Designing a minibinder against cytidylate kinase

The target is cytidylate kinase from Dehalococcoides: MIDNIVIAFAGLIGSGKSTVSVALAEALGCSRASFGDYVRDVAKKRGLKPEREELQSIGNELIERGWEPFCKSVLSQANWKKGNTIVVDGIRHIEAIQTLLQLTNPSRFILVFISIGEEDRRARLVGKGINEKEQRIKIDSHSTEMQVISLKQKADIILDGTKAIPALVDQVIKYIYSPSQ

The starting binder is: VEEETALEFIRRRAIENMDLFKTEESFEAMINSELDDFDDIFEGPGSEEGQELVRALLAEYREAKRSQ

Computed backbone of the complex, before any changes:
């Protein structure tokens, strides 16, 4: 069992980051935390349906209360203890990375970004019930997507999201076993 | 190349990678996380269609485990 490592995942919508993050945690036999899972759990505990508007409102509330308590709660939901390895998914903001770095110090912190070309992403996102132009405009103008792109600049490893999921998991595992920088 | 909805994409990916997930819990976590990734565009896990997809994929997972 590998100890003392935090593997955080970021990527554009449709990149496959969630599939890779869950598969990696399974392969390593470690805990996985997800910001999305925590927000859904908050909604459930409040007796709210996990609809988009409710989840966005809860997420905004948690951010307004502070990134530190938000990130602590996400880690706590996964039963994380300092020194344990953990995979963290659902990261969409730089502030989450900065806060996680502080909370998990001195653990080795690895930010994985899964990249995908715009043409491949568009092909994966076309919905029969939503016209292509409206869907494209929402994605292109969304402030969360701009923050995700800035996370690419901070990543320790950038993966090609067009590759098969087992290959991506293997790439991360190989990186983990490489000497620390 | 034939166009694919977000839900069709998630279903295909889940089926293609089913064997990577040793437990029903991890498989379900993957499906919900993929649905959550699309929540900004589609109603994601909160939609009736998303919930139906989860149930259908879990049924397929259970059937596949019985065959092993």
């Amino acid at each position: 069992m590998i100890d003392n490592i935090v593997i955080a995942f970021a990527g554009l919508i449709g990149s496959g980051k969630s599939t890779v993050s869950v598969a990696l945690a399974e392969a390593l036999g470690c805990s996985r935390a997800s910001f999305g899972d925590y927000v859904r759990d908050v909604a459930k505990k409040r007796g709210l349906k996990p609809e988009r508007e409710e989840l966005q409102s809860i997420g905004n509330e948690l951010i307004e209360r502070g990134w530190e308590p938000f990130c602590k709660s996400v880690l706590s939901q996964a039963n994380w203890k300092k020194g344990n390895t953990i995979v963290v998914d659902g990261i969409r903001h730089i502030e989450a990375i900065q806060t996680l770095l502080q909370l998990t110090n001195p653990s080795r912190f690895i930010l994985v970004f899964i990249s995908i070309g715009e043409e491949d992403r568009r092909a994966r996102l076309v919905g029969k019930g939503i016209n292509e132009k409206e869907q494209r405009i929402k994605i292109d103008s969304h402030s969360t997507e701009m923050q995700v792109i800035s996370l690419k600049q901070k990543a320790d490893i950038i993966l090609d999201g067009t590759k098969a999921i087992p290959a991506l998991v293997d790439q991360v595992i190989k990186y983990i076993y490489s000497p620390s920088q | 190349v034939e166009e694919e909805t977000a839900l069709e994409f998630i279903r295909r990916r889940a089926i293609e990678n089913m064997d990577l997930f040793k437990t029903e819990e991890s498989f379900e976590a993957m499906i919900n996380s993929e649905l959550d990734d699309f929540d900004d565009i589609f109603e994601g896990p909160g939609s009736e269609e998303g919930q139906e997809l989860v149930r259908a994929l879990l049924a397929e997972y259970r059937e596949a485990k019985r065959s092993q």

Every structure and binding effect described here is computed, so however believable, each is a prediction rather than a measurement.

Problem: The starting binder is our first baseline. Its loop residue Phe21 rests on the target's Thr19, Val22 and Ala23, and Phe38, in helix 2, on the target's Ile13, Gly14 and Leu125. What do F21Q and F38I do together?

Solution: They give a far poorer predicted binder and are dropped. No reliable pose emerges. Lost aromatic packing is a likely cause, though we cannot divide the blame.

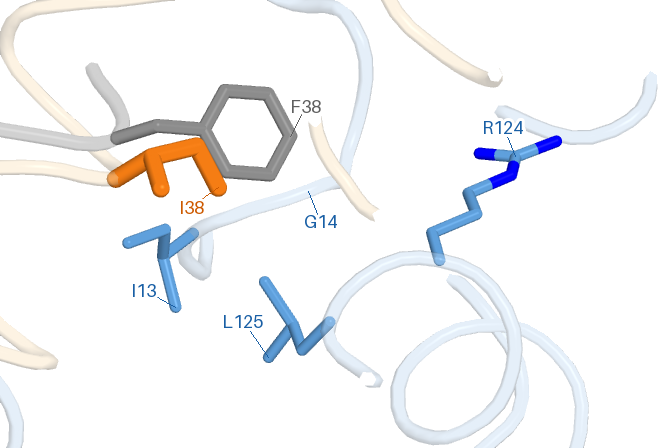
F38I, with the old side chain gray, the new one orange, and target residues Ile13, Gly14, Arg124 and Leu125 blue. The close-ups each come from a single predicted structure, whose polar contacts are dashed; the text counts only contacts that most of the models share.

Problem: Ser26, in the binder's helix 2, hydrogen bonds to the target's Glu26. How does S26K fare?

Solution: The mutant is a poorer predicted binder, so serine stays. It cannot be placed with confidence; perhaps a short hydroxyl fits where a long lysine cannot, despite its attractive charge.

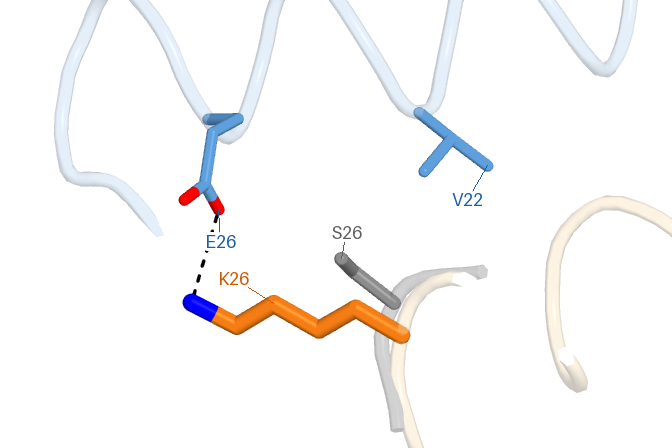
S26K beside target residues Val22 and Glu26.

Problem: The binder's loop residue Glu3 touches target Val126, near the like charge of target Glu132. Its Ile41, in helix 2, contacts target Ile13, Leu125 and Ile139. What follows from E3R with I41D?

Solution: We get a better predicted binder, which becomes the baseline. Arg3 still touches Val126, while Asp41 retains only Ile13. Binder Thr5 and Asp40 lose contacts with target Lys128 and Arg52, respectively. Relief of repulsion near Glu132 may outweigh these losses, but neither mutation is tested alone.

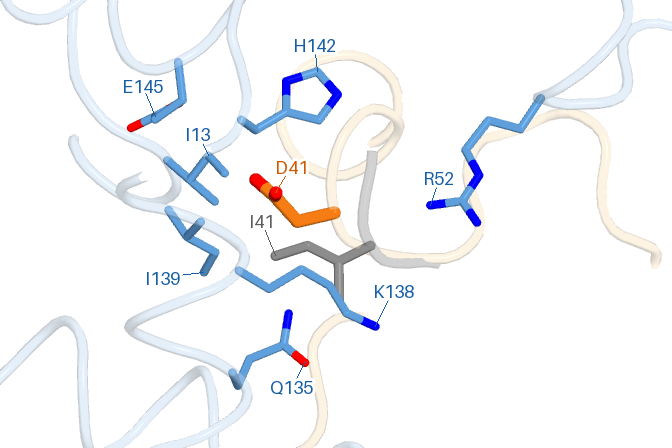
I41D among target residues including Ile13, Arg52 and Ile139.

Problem: Met30, in the binder's helix 2, lies against target Thr19 and Val22. What does M30L do?

Solution: It makes a far poorer predicted binder, and methionine remains. No dependable pose is found. Both residues are hydrophobic, so shape probably matters, with a flexible, unbranched chain fitting best.

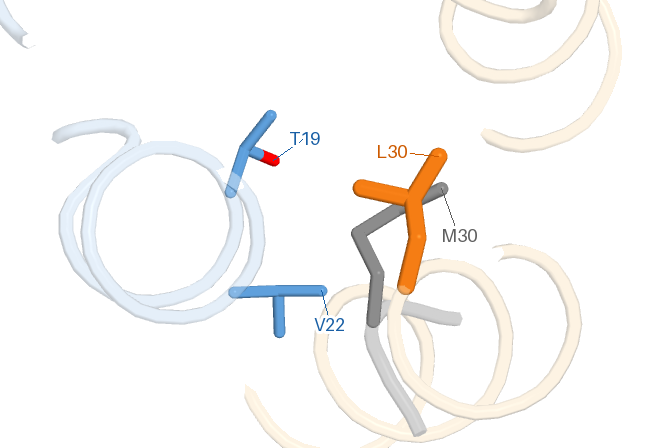
M30L with target residues Thr19 and Val22.

Problem: In helix 2, binder Ser26 bonds to target Glu26, while binder Glu34 touches target Ser18 and hydrogen bonds to the backbone and side chain of target Thr19. What about S26H with E34S?

Solution: This is a far poorer predicted binder, and the baseline stands. There is no trustworthy pose to inspect. Serine may be too short to replace the glutamate's bonds, and histidine may also contribute.

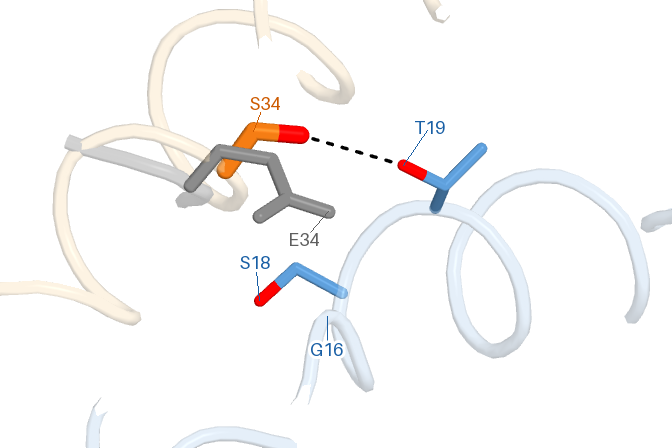
E34S near target residues Gly16, Ser18 and Thr19.

Problem: Return to binder Phe21, which covers target Thr19, Val22 and Ala23. What happens with F21S alone?

Solution: The result is a far poorer predicted binder, without a convincing pose, so Phe21 stays. This step isolates the position and suggests that this patch of target helix needs a large nonpolar partner.

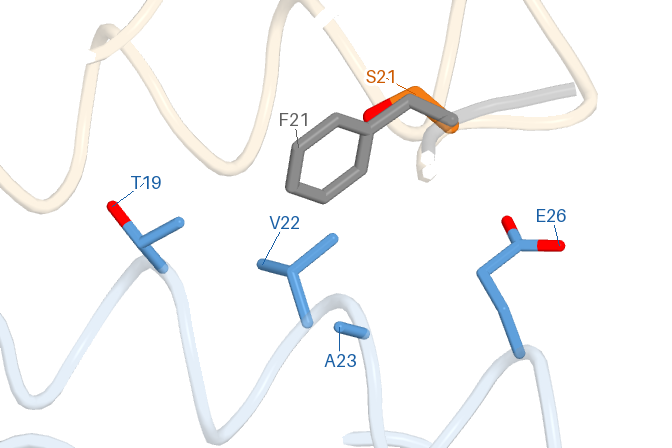
F21S facing target residues Thr19, Val22, Ala23 and Glu26.

Problem: Binder Leu20, in helix 1, contacts target Ile165 and Pro166; binder Asp39, in helix 2, only grazes target Arg52. How do L20F and D39E fare?

Solution: Together they yield a far poorer predicted binder and are discarded. Phe20 meets target Ala23, Pro166 and Val169 but leaves Ile165, Glu39 still grazes Arg52, and binder Arg3 loses target Val126. These changes do not clearly explain so large a drop.

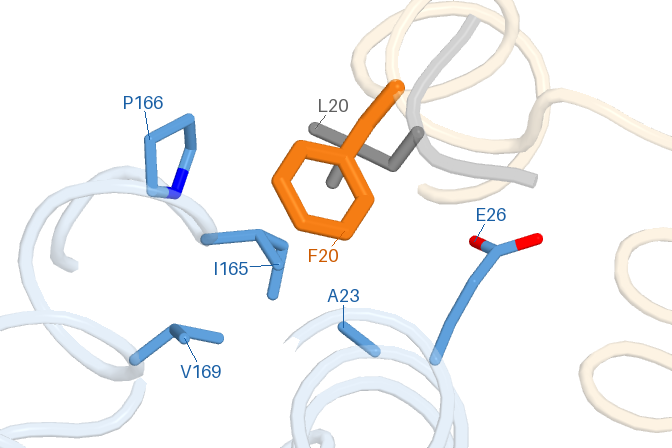
L20F among target residues Ala23, Ile165, Pro166 and Val169.

Problem: The binder's loop residue Thr23 scarcely reaches target Glu26. What do you expect of T23K?

Solution: A better predicted binder results, and we carry it forward. Lys23 forms a backbone hydrogen bond to Glu26. Elsewhere, binder Asp39 gains a salt bridge to target Arg92, binder Glu43 a backbone bond to target Arg52, and binder Pro45 contact with target Leu55. The loop may sit more favorably, helped by positive charge near the glutamate.

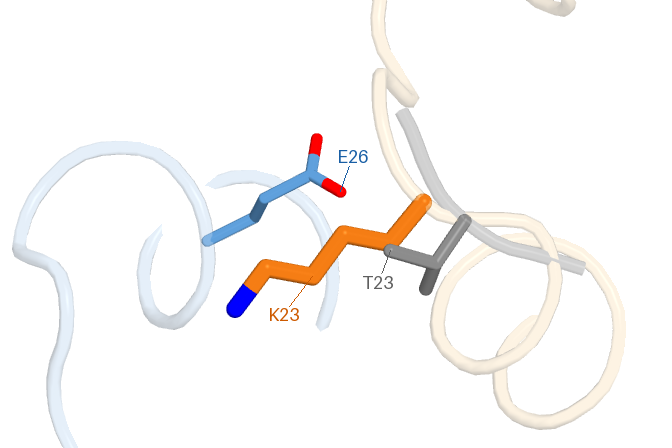
T23K next to target Glu26.

Problem: Binder Asp36, in helix 2, forms a salt bridge with target Arg40 and a backbone hydrogen bond to target Arg92. Binder Ser67, in helix 3, has no lasting target contact. What comes of D36T with S67A?

Solution: The pair gives a better predicted binder and enters the baseline. Thr36 nestles against target Gly36 and Arg40, while binder Leu20 and Ser26 gain packing on target Ala23 and Glu26, respectively. Some polar links disappear, including those just gained by Asp39 and Glu43. Closer packing plausibly compensates, although the mutations' effects are not separated.

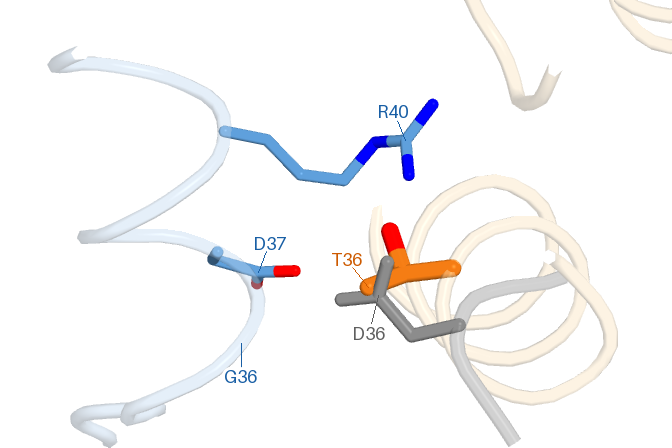
D36T with target residues Gly36, Asp37 and Arg40.

Problem: Binder Arg13, in helix 1, skims target Gly14, Ser15, Gly16, Thr19 and Ile165. Binder Ser33, in helix 2, hydrogen bonds to target Arg32 and Asp37. What do R13D and S33D bring?

Solution: This design is a poorer predicted binder and is set aside. Asp13 bonds to Thr19, and Asp33 forms salt bridges with target Arg32 and Arg40 and a hydrogen bond to target Ser34. However, Asp33 approaches the target's acidic Asp89, the pose shifts, and binder Phe21, Lys23 and Glu34 lose some packing. Repulsion and displacement may cost more than the new bonds repay.

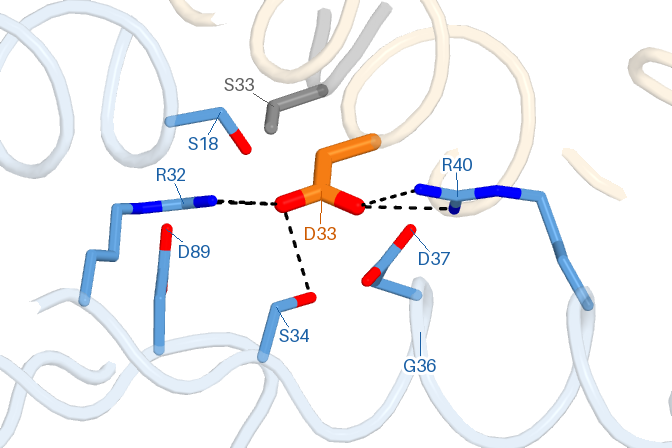
S33D amid target residues Arg32, Ser34, Arg40 and Asp89.

Problem: In the current baseline, Asp40 of helix 2 makes a backbone hydrogen bond to target Arg52. What does D40W do?

Solution: It produces a better predicted binder, our new baseline. Trp40 lies against target Gly36, Val39, Leu55, Gln56, Gly59 and Arg92, with a backbone hydrogen bond to Gln56. Binder Glu4 also gains backbone bonds to target Arg124 and Val126, and binder Phe9 reaches target Leu125. The broad ring probably fills a pocket that aspartate leaves empty.

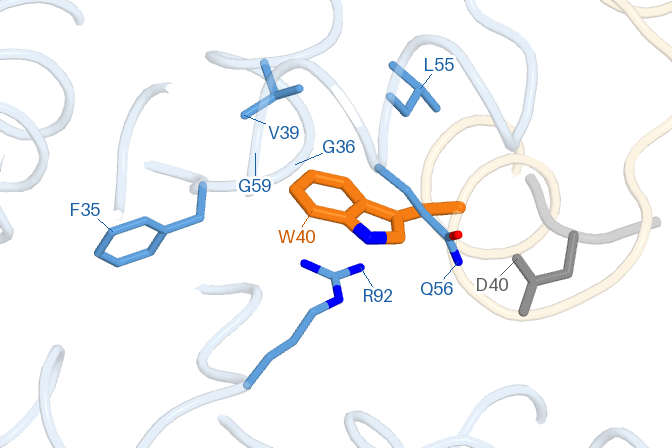
D40W, with the old binder laid onto the new pose, among target residues including Val39, Leu55, Gln56 and Arg92.

Problem: Binder Arg3 now touches target Val126 and forms a salt bridge with target Glu132. How does R3G turn out?

Solution: With glycine the design is a poorer predicted binder, so arginine is retained. Gly3 merely brushes target Ala123 and Gly127, and binder Glu4 and Phe42 lose their hold on Val126. The arginine likely helps anchor this loop.

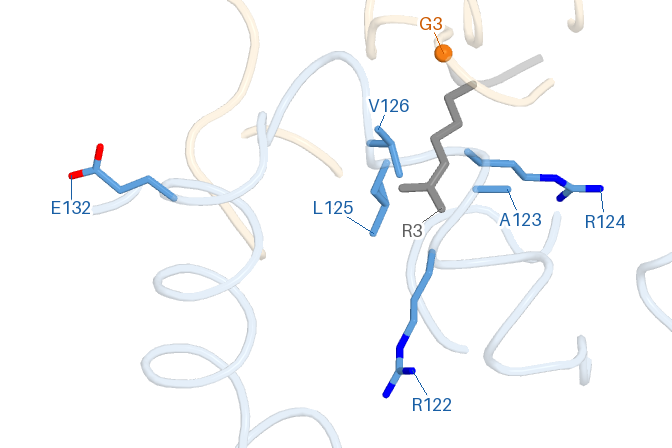
R3G near target residues Ala123, Val126 and Glu132.

Problem: Binder Arg3 pairs with target Glu132, and binder Ser33 bonds to target Arg32 and Asp37. What if we make R3E and S33N?

Solution: We obtain a far poorer predicted binder and keep neither mutation. Glu3 touches target Val126 but has no salt bridge. Asn33 preserves serine's partners and adds target Ser34, while binder Thr36 loses target Arg40. A preference for positive charge at position 3 fits the earlier steps, though Asn33 may share the blame.

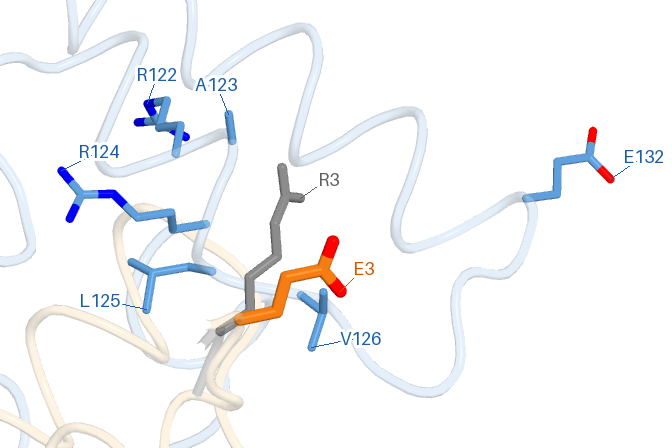
R3E beside target residues Val126 and Glu132.

Problem: Phe9, in the binder's helix 1, sits against target Gly14 and Leu125. What is the effect of F9D?

Solution: The variant is a poorer predicted binder, and Phe9 remains. Asp9 makes no persistent contact, and binder Glu4 loses its backbone bonds to target Arg124 and Val126. The ring's nonpolar packing may support that neighboring backbone pairing.

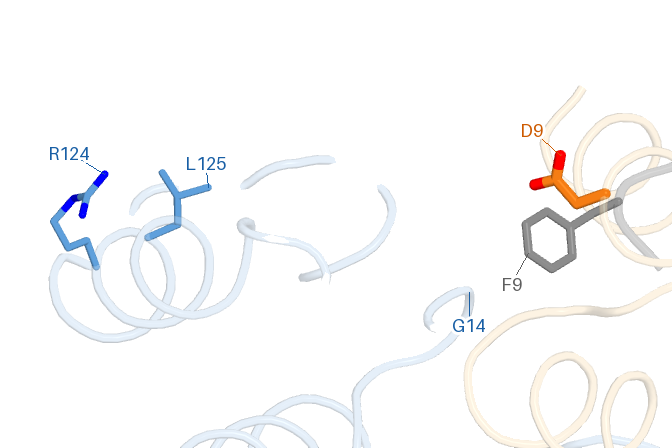
F9D with target residues Gly14, Arg124 and Leu125.

Problem: Binder Leu20 now contacts target Ala23, Ile165 and Pro166. Where does L20V leave us?

Solution: It is about as good a predicted binder as the baseline, which keeps leucine. Val20 touches only Pro166, suggesting that leucine's extra reach adds little.

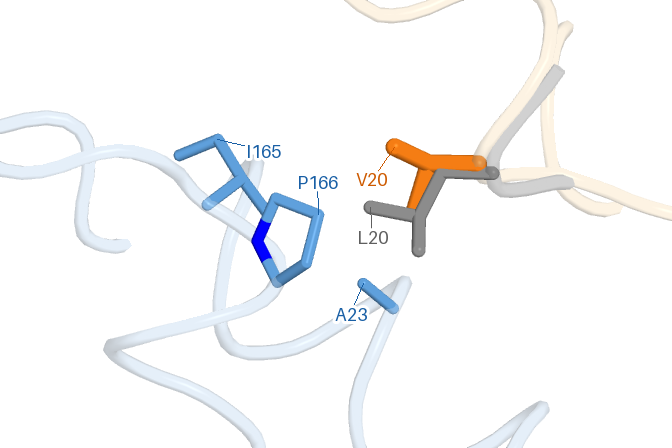
L20V against target residues Ala23, Ile165 and Pro166.

Problem: Binder Glu34 touches target Ser18 and bonds to the backbone and side chain of target Thr19, while binder Phe38 covers target Ile13 and Leu125. What about E34Q with F38L?

Solution: The combination is a far poorer predicted binder and is rejected. Gln34 keeps only the bond to Thr19's side chain, Leu38 has no stable contact, and binder Glu4 and Phe9 lose contacts too. Both the carboxylate and the ring may matter, but this step cannot tell them apart.

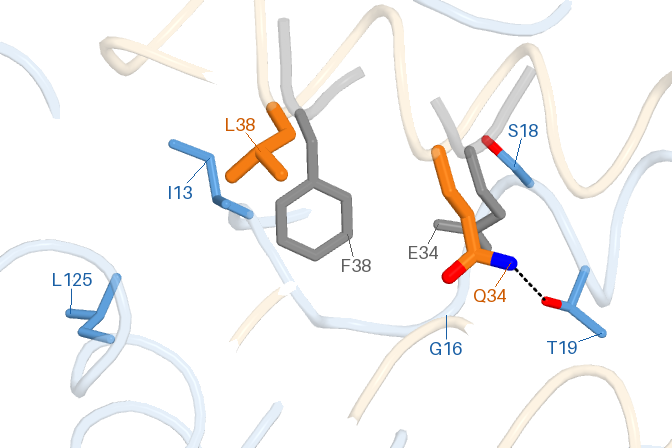
E34Q and F38L with target residues Ile13, Ser18, Thr19 and Leu125.

Problem: Asn32, in the binder's helix 2, lightly brushes target Asp37 and Arg40. How does N32R fare?

Solution: It is neither a better nor a poorer predicted binder to any clear degree, so the baseline holds. Arg32 finds no steady partner, as we might expect at the edge of an interface.

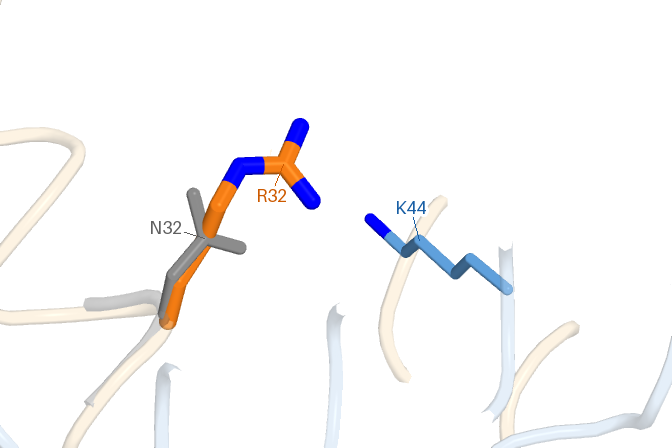
N32R with target Lys44.

Problem: Binder Met30 rests on target Thr19 and Val22, and binder Ser47, in helix 3, on target Pro50. What do M30I and S47P do?

Solution: They make a poorer predicted binder and are not adopted. Ile30 keeps the same partners and Pro47 adds target Lys49. Nearby contacts rearrange: binder Ala29 gains target Val22, for example, while binder Leu20 loses target Ala23. Branching at position 30 may disturb the fit, as with leucine, but proline could also be responsible.

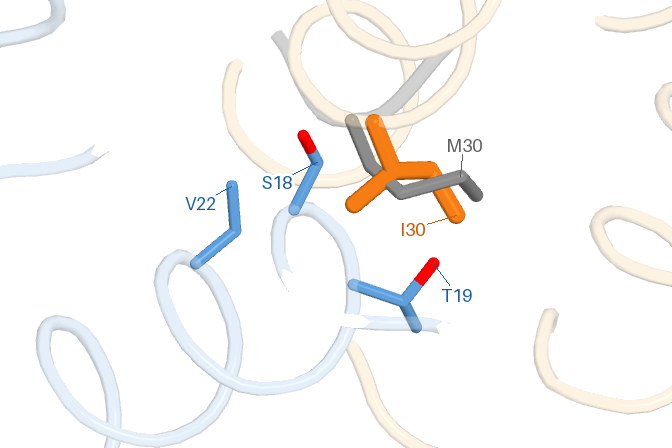
M30I beside target residues Ser18, Thr19 and Val22.

The best design overall carries E3R, T23K, D36T, D40W, I41D and S67A. It is a far better predicted binder than the start, with a confidently modelled interface.

Its sequence is: VERETALEFIRRRAIENMDLFKKEESFEAMINSELTDFDWDFEGPGSEEGQELVRALLAEYREAKRAQ

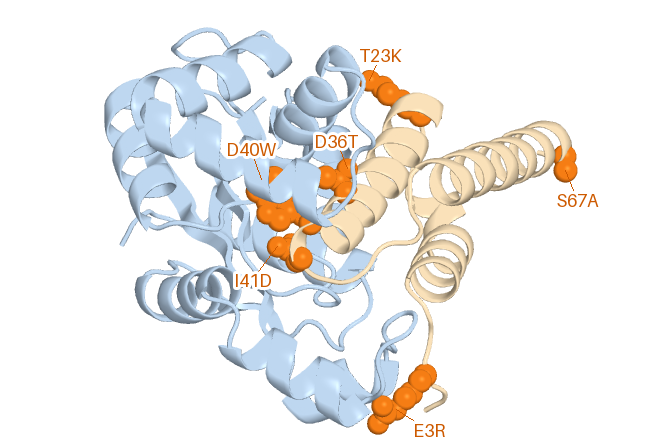
The whole final complex, with the target pale blue, the binder pale orange, and side chains that differ from the start as orange spheres.

What, then, does this target want? The predictions favor well-shaped nonpolar side chains on the binder: Phe21 and unbranched Met30 over target Thr19 and Val22, Phe9 against target Leu125, and Trp40 among target Val39, Leu55 and Gln56. Binder Phe38 beside target Ile13 and binder Glu34 at target Thr19 also appear important, although they are only changed alongside other residues.

Around that core, the predictions favor a positive binder residue 3 near target Glu132, and binder Lys23 and a small, polar Ser26 at target Glu26. The favored designs also have compact Ser33 and Thr36, with binder Asp37 forming salt bridges to target Lys17 and Arg92. Valine at binder position 20 and arginine at 32 are tolerated.

The changes to avoid, by these predictions, are polar replacements for the binder's contacting aromatic rings, branching at position 30 and removal of the positive charge at 3. Paired mutations also cast doubt on a bulky ring at 20 and on larger side chains at 33, even when they add hydrogen bonds.